# Nanobody mutations against a Planococcaceae SmpA / OmlA family protein

Target, the SmpA / OmlA family protein: MKRILQTVLLSFLLVGCSDVYSKSDSSPILDKEFIEANAKIGQTKDEVEEIFGTEYFAGKGEFETNEVWVYDKVNDDFEYEKSIQRVPFDAIREGNVDYQLYINFVEDEAFMYLYIYRGEDGELWQYQVNPDGTTQDKKM

Starting nanobody, numbered sequentially rather than by an antibody scheme: QLQLVESGGGLVQAGGSLRLSCTASGSFYLIGWFRQGPGKEREFVAYIIWATGRTYYADSVKGRFTISRDNAKNTLYLQMNSLKSEDTAVYYCAANDLDDPLKKVWGKGTRVTVSS

This is the structural model for those sequences.
């Protein structure tokens, strides 16, 4: 009886531990290739959270029903003023922030993606997915 | 650079109509109208997603105002019907710049006065 109970408890513990550790380690790396593959016009807020995660800051755009989410990767203990209207250009250029990803929603649909990053040339670049689904990648 | 120039404001009696225009030089993806009445904060009126033509209106203007576009002239319109005294404001055209998507560009405004 004790050995049967221990076997069942080990099975539950293994499943539970595996689920917990897998979830905590599954945050996506939002590099340019990931953005290119996953940023699609028309995604819902729930779909965006499933793909890009829930660690963003948000603000209301000036147009009705426009909401902006910003994903960033901040290195070490660096801090900056978070705003949907201001890009920390120097922080990105200097490597204190790896990128910013802006996602524009109208109602519950993503209609514009903007990814601001430091290119291999050391310059700031923006990759964007336009409302018509076309893309562009240009130096800032 | 994206630039916006409004026109069509003026004095009109309550119940009357006006049509505002906003001509853009440059590229944008959201464009619309805001207004600021005397002693009030600026408020949203209407906008359009340029690529799809989808339109959105503030509740206070639904059924009375119509936003539209002319792609060939790069011009946005606001047809304002059944005007009320509370529609008195400076009307501003605003757009999100497609070439600098975080930049919001504002026109200088056009005044609309609705007399009783």
């Amino acid at each position: 009886m004790k050995r049967i109970l221990q076997t069942v408890l080990l099975s539950f513990l293994l499943v539970g531990c595996s689920d917990v550790y897998s979830k905590s380690d599954s945050s996506p790396i939002l590099d340019k290739e990931f953005i290119e593959a996953n940023a699609k016009i028309g995604q819902t807020k729930d779909e965006v959270e499933e793909i890009f995660g829930t660690e963003y800051f948000a603000g209301k755009g000036e147009f009705e029903t426009n909401e902006v989410w910003v994903y960033d990767k901040v290195n070490d203990d660096f801090e900056y003023e978070k705003s949907i209207q201001r890009v920390p250009f120097d922080a990105i250029r200097e490597g204190n922030v790896d990128y910013q990803l802006y996602i524009n929603f109208v109602e519950d649909e993503a209609f514009m993606y903007l990814y601001i990053y430091r290119g291999e040339d050391g310059e700031l670049w923006q990759y964007q997915v336009n409302p018509d689904g076309t893309t562009q990648d240009k130096k800032m | 650079q994206l630039q916006l120039v409004e026109s069509g404001g003026g004095l009109v009696q309550a119940g009357g109509s006006l049509r505002l225009s906003c001509t853009a030089s440059g590229s944008f993806y959201l464009i619309g109208w805001f207004r600021q009445g005397p002693g009030k904060e600026r408020e949203f009126v209407a906008y359009i997603i340029w690529a799809t033509g989808r339109t959105y209106y503030a509740d206070s203007v639904k059924g009375r105002f119509t936003i539209s576009r002319d792609n060939a002239k790069n011009t946005l319109y606001l047809q304002m019907n059944s005007l009320k005294s509370e529609d008195t404001a400076v009307y501003y055209c605003a757009a999100n710049d497609l070439d600098d998507p975080l930049k919001k560009v504002w026109g200088k405004g056009t005044r609309v006065t609705v007399s009783s």

All structures and outcomes here are computed predictions, untested by experiment.

## Gly32 to Tyr and Ala94 to Tyr

The binder's Gly32 and Ala94, which only graze target Phe63, both become tyrosine. The variant comes out behind the starting design in the prediction. Neither ring can be placed reliably, so crowding is only a possible explanation.

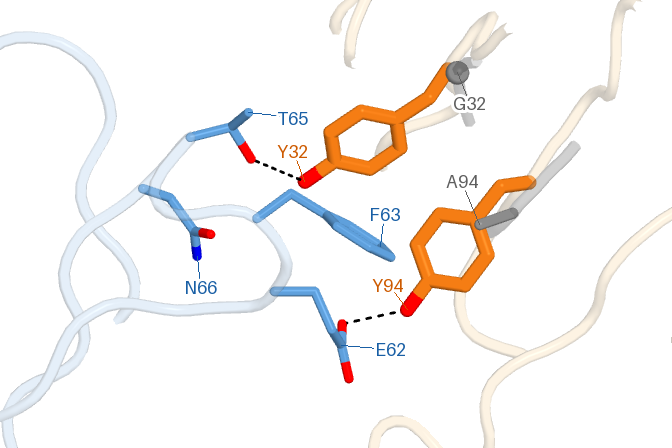
Gly32 to Tyr and Ala94 to Tyr, with old side chains gray, new ones orange and target residues, including Phe63, blue. Here and below, any dashes link polar atoms that lie close in one sampled model; the description keeps to bonds found in a majority of the models.

## Tyr56 to Phe and Asn96 to Lys

In the starting binder, Tyr56 rests against target Val106 and Glu107, while Asn96 hardly reaches target Phe63. With both mutations, predicted affinity increases greatly, making this the running best. Phe56 keeps the same partners, and Lys96 lies against Phe63 and takes over binder Lys104's salt bridge to target Glu62. The lysine is the likelier contributor, though this pair cannot separate them.

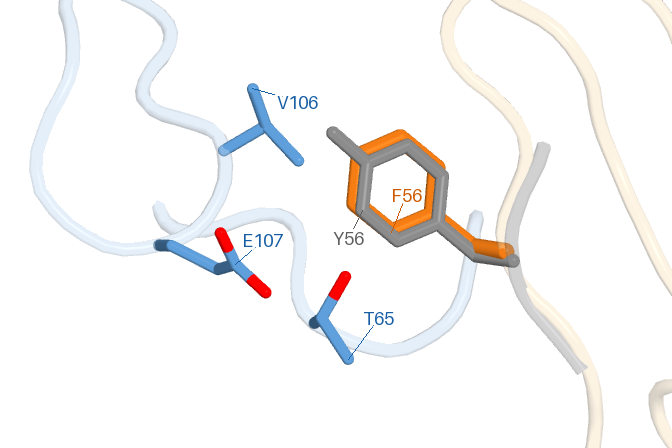
Tyr56 to Phe beside target Val106 and Glu107.

## Phe28 to Met and Leu102 to Phe

Binder Phe28 has no lasting target contact, and binder Leu102 touches the target's Tyr102 and Leu114. The modelled interface improves, and both mutations carry forward. Met28 remains unengaged, whereas Phe102 also reaches target Val87, suggesting that the ring fills this hydrophobic patch more fully.

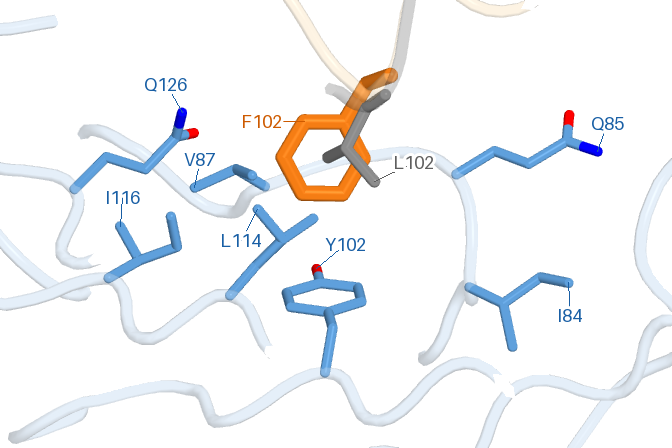
Leu102 to Phe among target Val87, Tyr102 and Leu114.

## Leu98 to Ile and Asp99 to Glu

Binder Leu98 and Asp99 make backbone hydrogen bonds to target Gln128 and Lys138, respectively. Predicted affinity decreases when both are replaced, so the running best stands. Both bonds survive, Ile98 meets target Asn130, and Glu99 adds a salt bridge to Lys138. These contacts do not explain the decline.

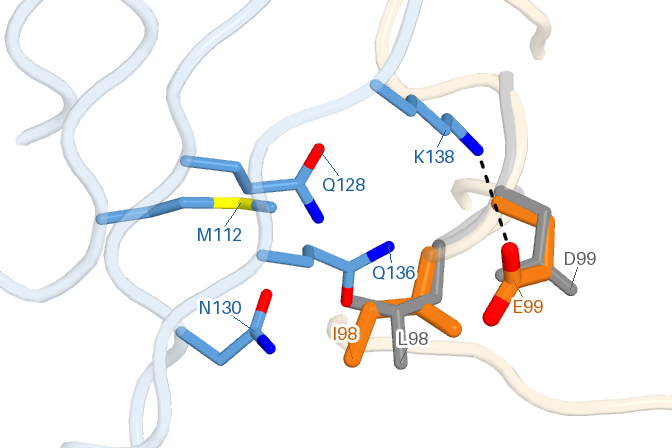
Leu98 to Ile and Asp99 to Glu near target Gln128, Asn130 and Lys138.

## Ala51 to Trp

Tryptophan replaces binder Ala51, which sits against the target loop residues Pro131 and Asp132. The modelled interface deteriorates, and alanine stays. Trp51 keeps both partners and hydrogen-bonds to Asp132, but binder Ile49 loses target Phe111. The bulky ring may disturb neighbouring packing.

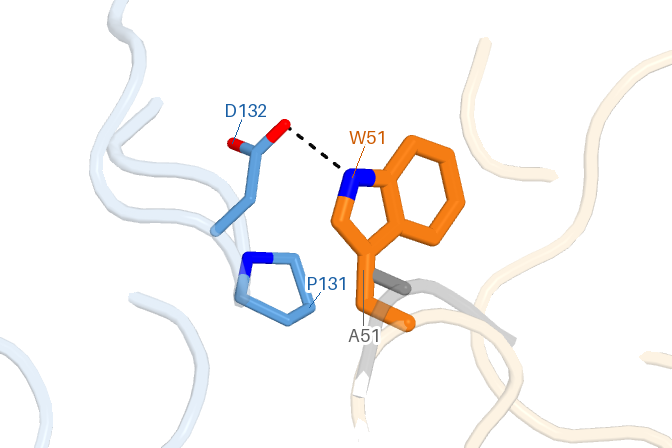
Ala51 to Trp beside target Pro131 and Asp132.

## Lys96 to His

Binder Lys96, salt-bridged to target Glu62 and lying against Phe63, becomes histidine. This variant comes out far behind in the prediction. His96 retains Phe63 but loses the bridge. Histidine is shorter and mostly neutral, so reach and positive charge probably matter here.

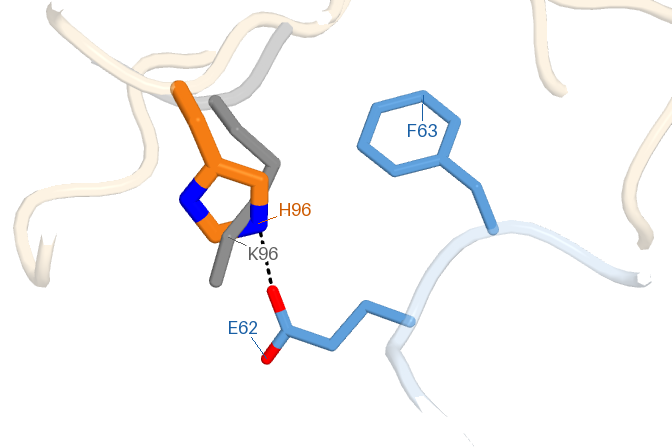
Lys96 to His beside target Glu62 and Phe63.

## Lys104 to Leu

Leucine replaces binder Lys104, which still touches target Glu62 without a salt bridge. Predicted affinity increases, and the variant becomes the running best. Leu104 contacts both Glu62 and target Phe63, and binder Lys96 now packs against Glu62 as well as pairing with its charge. A nonpolar neighbour plausibly covers the aromatic ring and steadies that bridge.

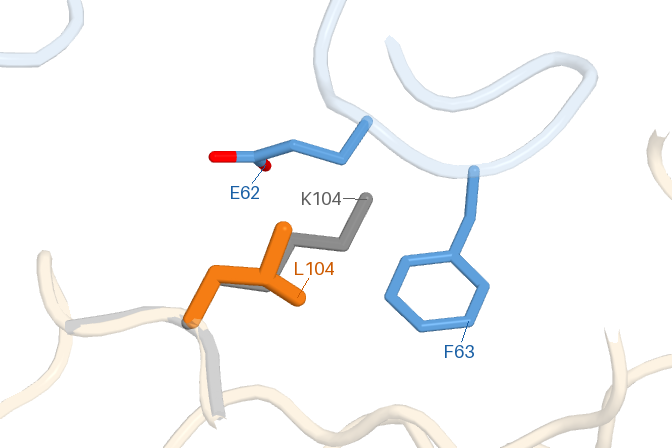
Lys104 to Leu beside target Glu62 and Phe63.

## Ala95 to Phe and Phe102 to Tyr

Binder Ala95 brushes target Phe63, while binder Phe102 now nestles among target Gln85, Val87, Tyr102 and Leu114. The modelled interface deteriorates sharply with the pair. Phe95 still scarcely meets Phe63. The new tyrosine keeps Val87 and Leu114 but trades its other partners for target Phe89 and Met140. Either the bulk at 95 or the added hydroxyl could be responsible.

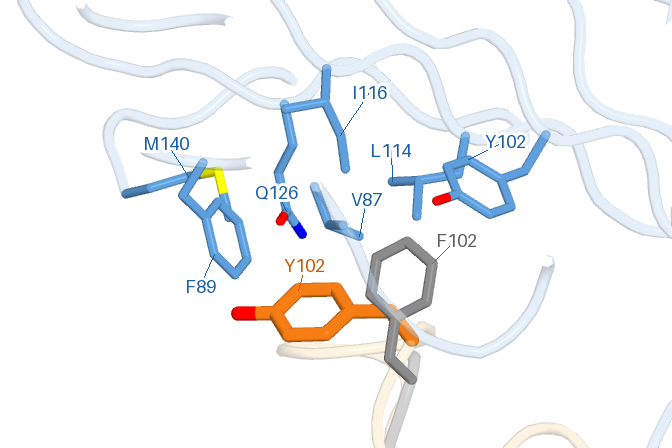
Phe102 to Tyr among target Val87, Phe89, Leu114 and Met140.

## Tyr29 to Pro and Tyr47 to Ala

Binder Tyr29 covers target Phe111, Met112 and Pro131. Binder Tyr47 touches target Phe63 and Glu64, hydrogen-bonding to the Glu64 backbone and to Thr65. Replacing both brings a large decrease in predicted affinity. Pro29 loses Phe111, Ala47 keeps only Phe63, and binder Lys96 loses its packing. Stripping away both rings probably costs too much contact, though their separate shares are unknown.

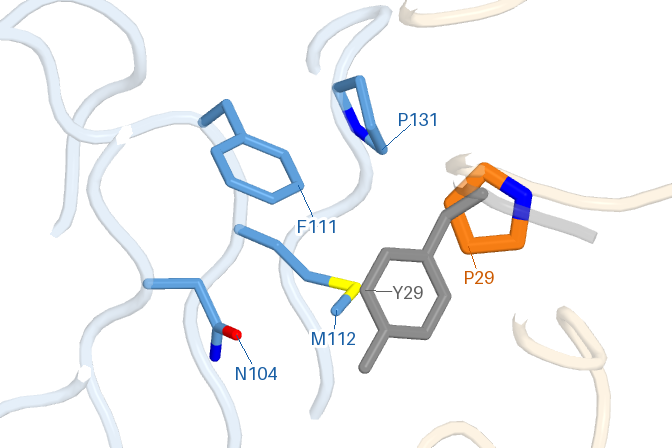
Tyr29 to Pro near target Phe111, Met112 and Pro131.

## Ala51 to Asn and Phe102 to Ser

Polar residues replace binder Ala51, beside target Pro131 and Asp132, and binder Phe102, in the patch around target Val87 and Leu114. The prediction puts this variant far behind. Asn51 hydrogen-bonds to Asp132 and Ser102 to the Val87 backbone, but serine no longer reaches Leu114, and packing shifts elsewhere. The new bonds seem a poor exchange for hydrophobic contact, although neither mutation is isolated.

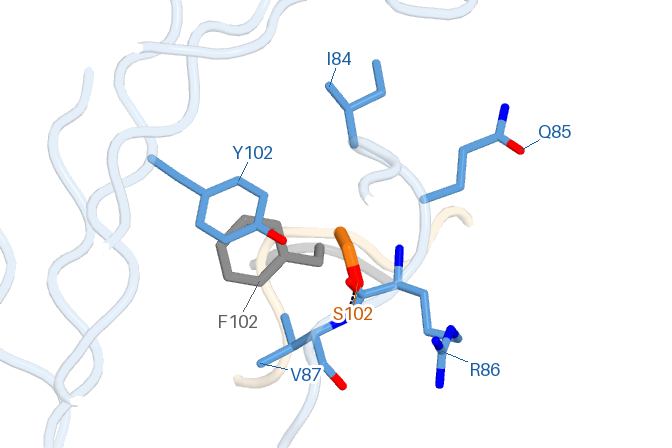
Phe102 to Ser near target Gln85, Arg86 and Val87, with the old binder overlaid on the new pose.

## Tyr29 to Pro and Lys96 to His

This variant alters binder Tyr29, against target Phe111, Met112 and Pro131, together with binder Lys96, against target Glu62 and Phe63. Predicted affinity decreases. Pro29 again loses Phe111 and His96 the salt bridge, which likely explains the drop. It is milder than for histidine alone, but the running best has changed since then, so proline cannot be assumed to help.

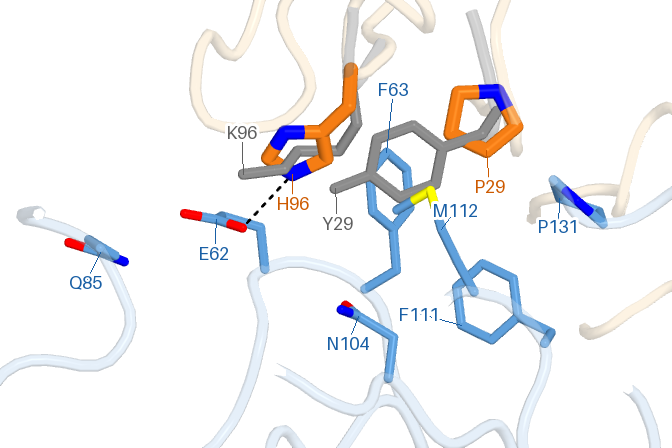
Tyr29 to Pro and Lys96 to His with target Glu62, Phe63 and Phe111.

## Leu104 to Gln

Binder Leu104, in contact with target Glu62 and Phe63, becomes glutamine. The modelled interface deteriorates. Gln104 only skims those residues, and binder Lys96 loses its salt bridge and packing with Glu62. This supports the idea that leucine helps hold the lysine in place.

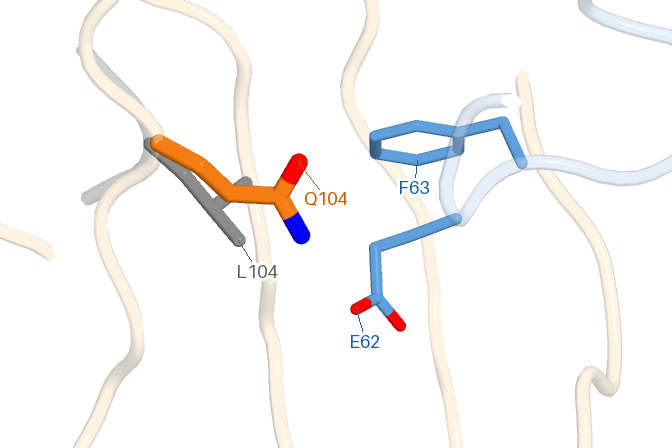
Leu104 to Gln beside target Glu62 and Phe63.

## Asp99 to Thr

Threonine replaces binder Asp99, which has a backbone hydrogen bond to target Lys138. Predicted affinity is essentially unchanged, and the running best keeps aspartate. Thr99 makes the same bond, suggesting that negative charge is dispensable here.

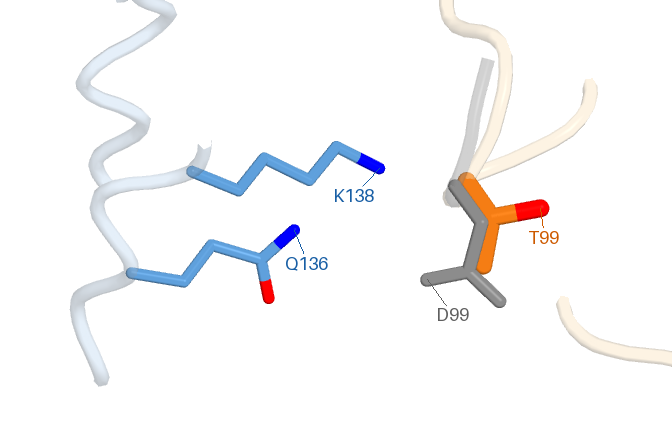
Asp99 to Thr near target Gln136 and Lys138.

## Ala95 to Tyr and Leu104 to Ile

Binder Ala95 makes only glancing contact with target Phe63, while binder Leu104 rests on both Phe63 and Glu62. The double mutation comes out far behind in the prediction. Tyr95 gains no contact, and Ile104 loses Phe63. The altered branching may hurt, but both variants with a ring at 95 fare badly, so bulk there is also suspect.

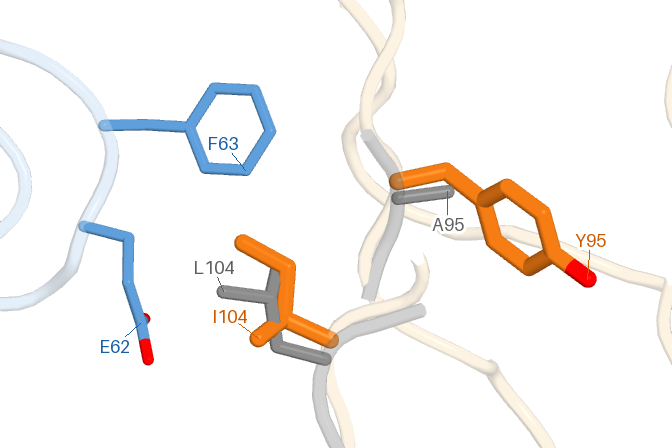
Leu104 to Ile and Ala95 to Tyr beside target Glu62 and Phe63.

## Leu30 to Met and Phe102 to Leu

Binder Leu30 touches target Phe63 and Phe111, and binder Phe102 spans target Gln85, Val87, Tyr102 and Leu114. The variant comes out about level in the prediction and is not kept. Met30 adds target Asn66, while Leu102 gives up Gln85 and Val87. The effects may cancel, or both may be small.

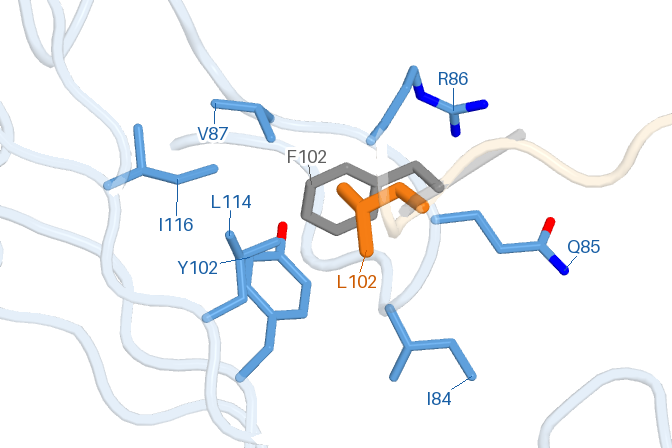
Phe102 to Leu among target Gln85, Val87, Tyr102 and Leu114.

## The final design and what the predictions favor

The overall best combines Phe28 to Met, Tyr56 to Phe, Asn96 to Lys, Leu102 to Phe and Lys104 to Leu. Its interface is confidently modelled, and its predicted affinity is far above that of the start.

Final nanobody: QLQLVESGGGLVQAGGSLRLSCTASGSMYLIGWFRQGPGKEREFVAYIIWATGRTFYADSVKGRFTISRDNAKNTLYLQMNSLKSEDTAVYYCAAKDLDDPFKLVWGKGTRVTVSS

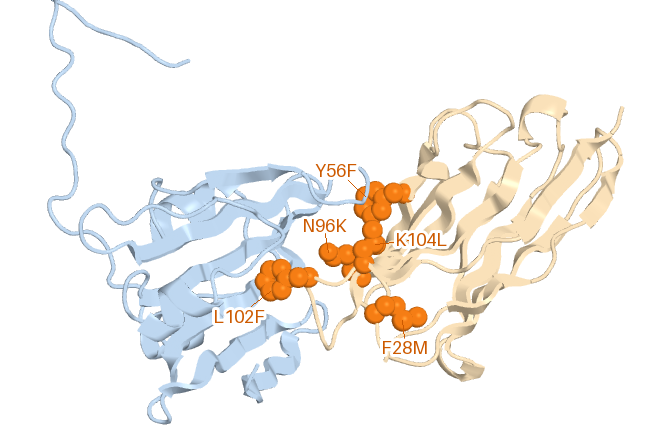
The final complex, with the target pale blue, the binder pale orange and mutated side chains as orange spheres.

The predictions most clearly favor a binder that engages the target's Glu62 and Phe63 loop with a long, positive lysine at 96 and a nonpolar leucine at 104. On evidence from paired mutations, they also favor a hydrophobic residue at binder position 102, phenylalanine or perhaps leucine, against target Tyr102 and Leu114. The same kind of evidence supports keeping binder Tyr29 on target Phe111 and binder Tyr47 hydrogen-bonded to target Glu64 and Thr65. Binder positions 98 and 99 contribute backbone hydrogen bonds, and 99 tolerates threonine.

In the binder, the predictions disfavor histidine at 96, glutamine at 104 and tryptophan at 51, and less certainly aromatic rings at 95 and hydroxyl-bearing residues at 102. They favor preserving the existing packing over adding hydrogen bonds at its expense.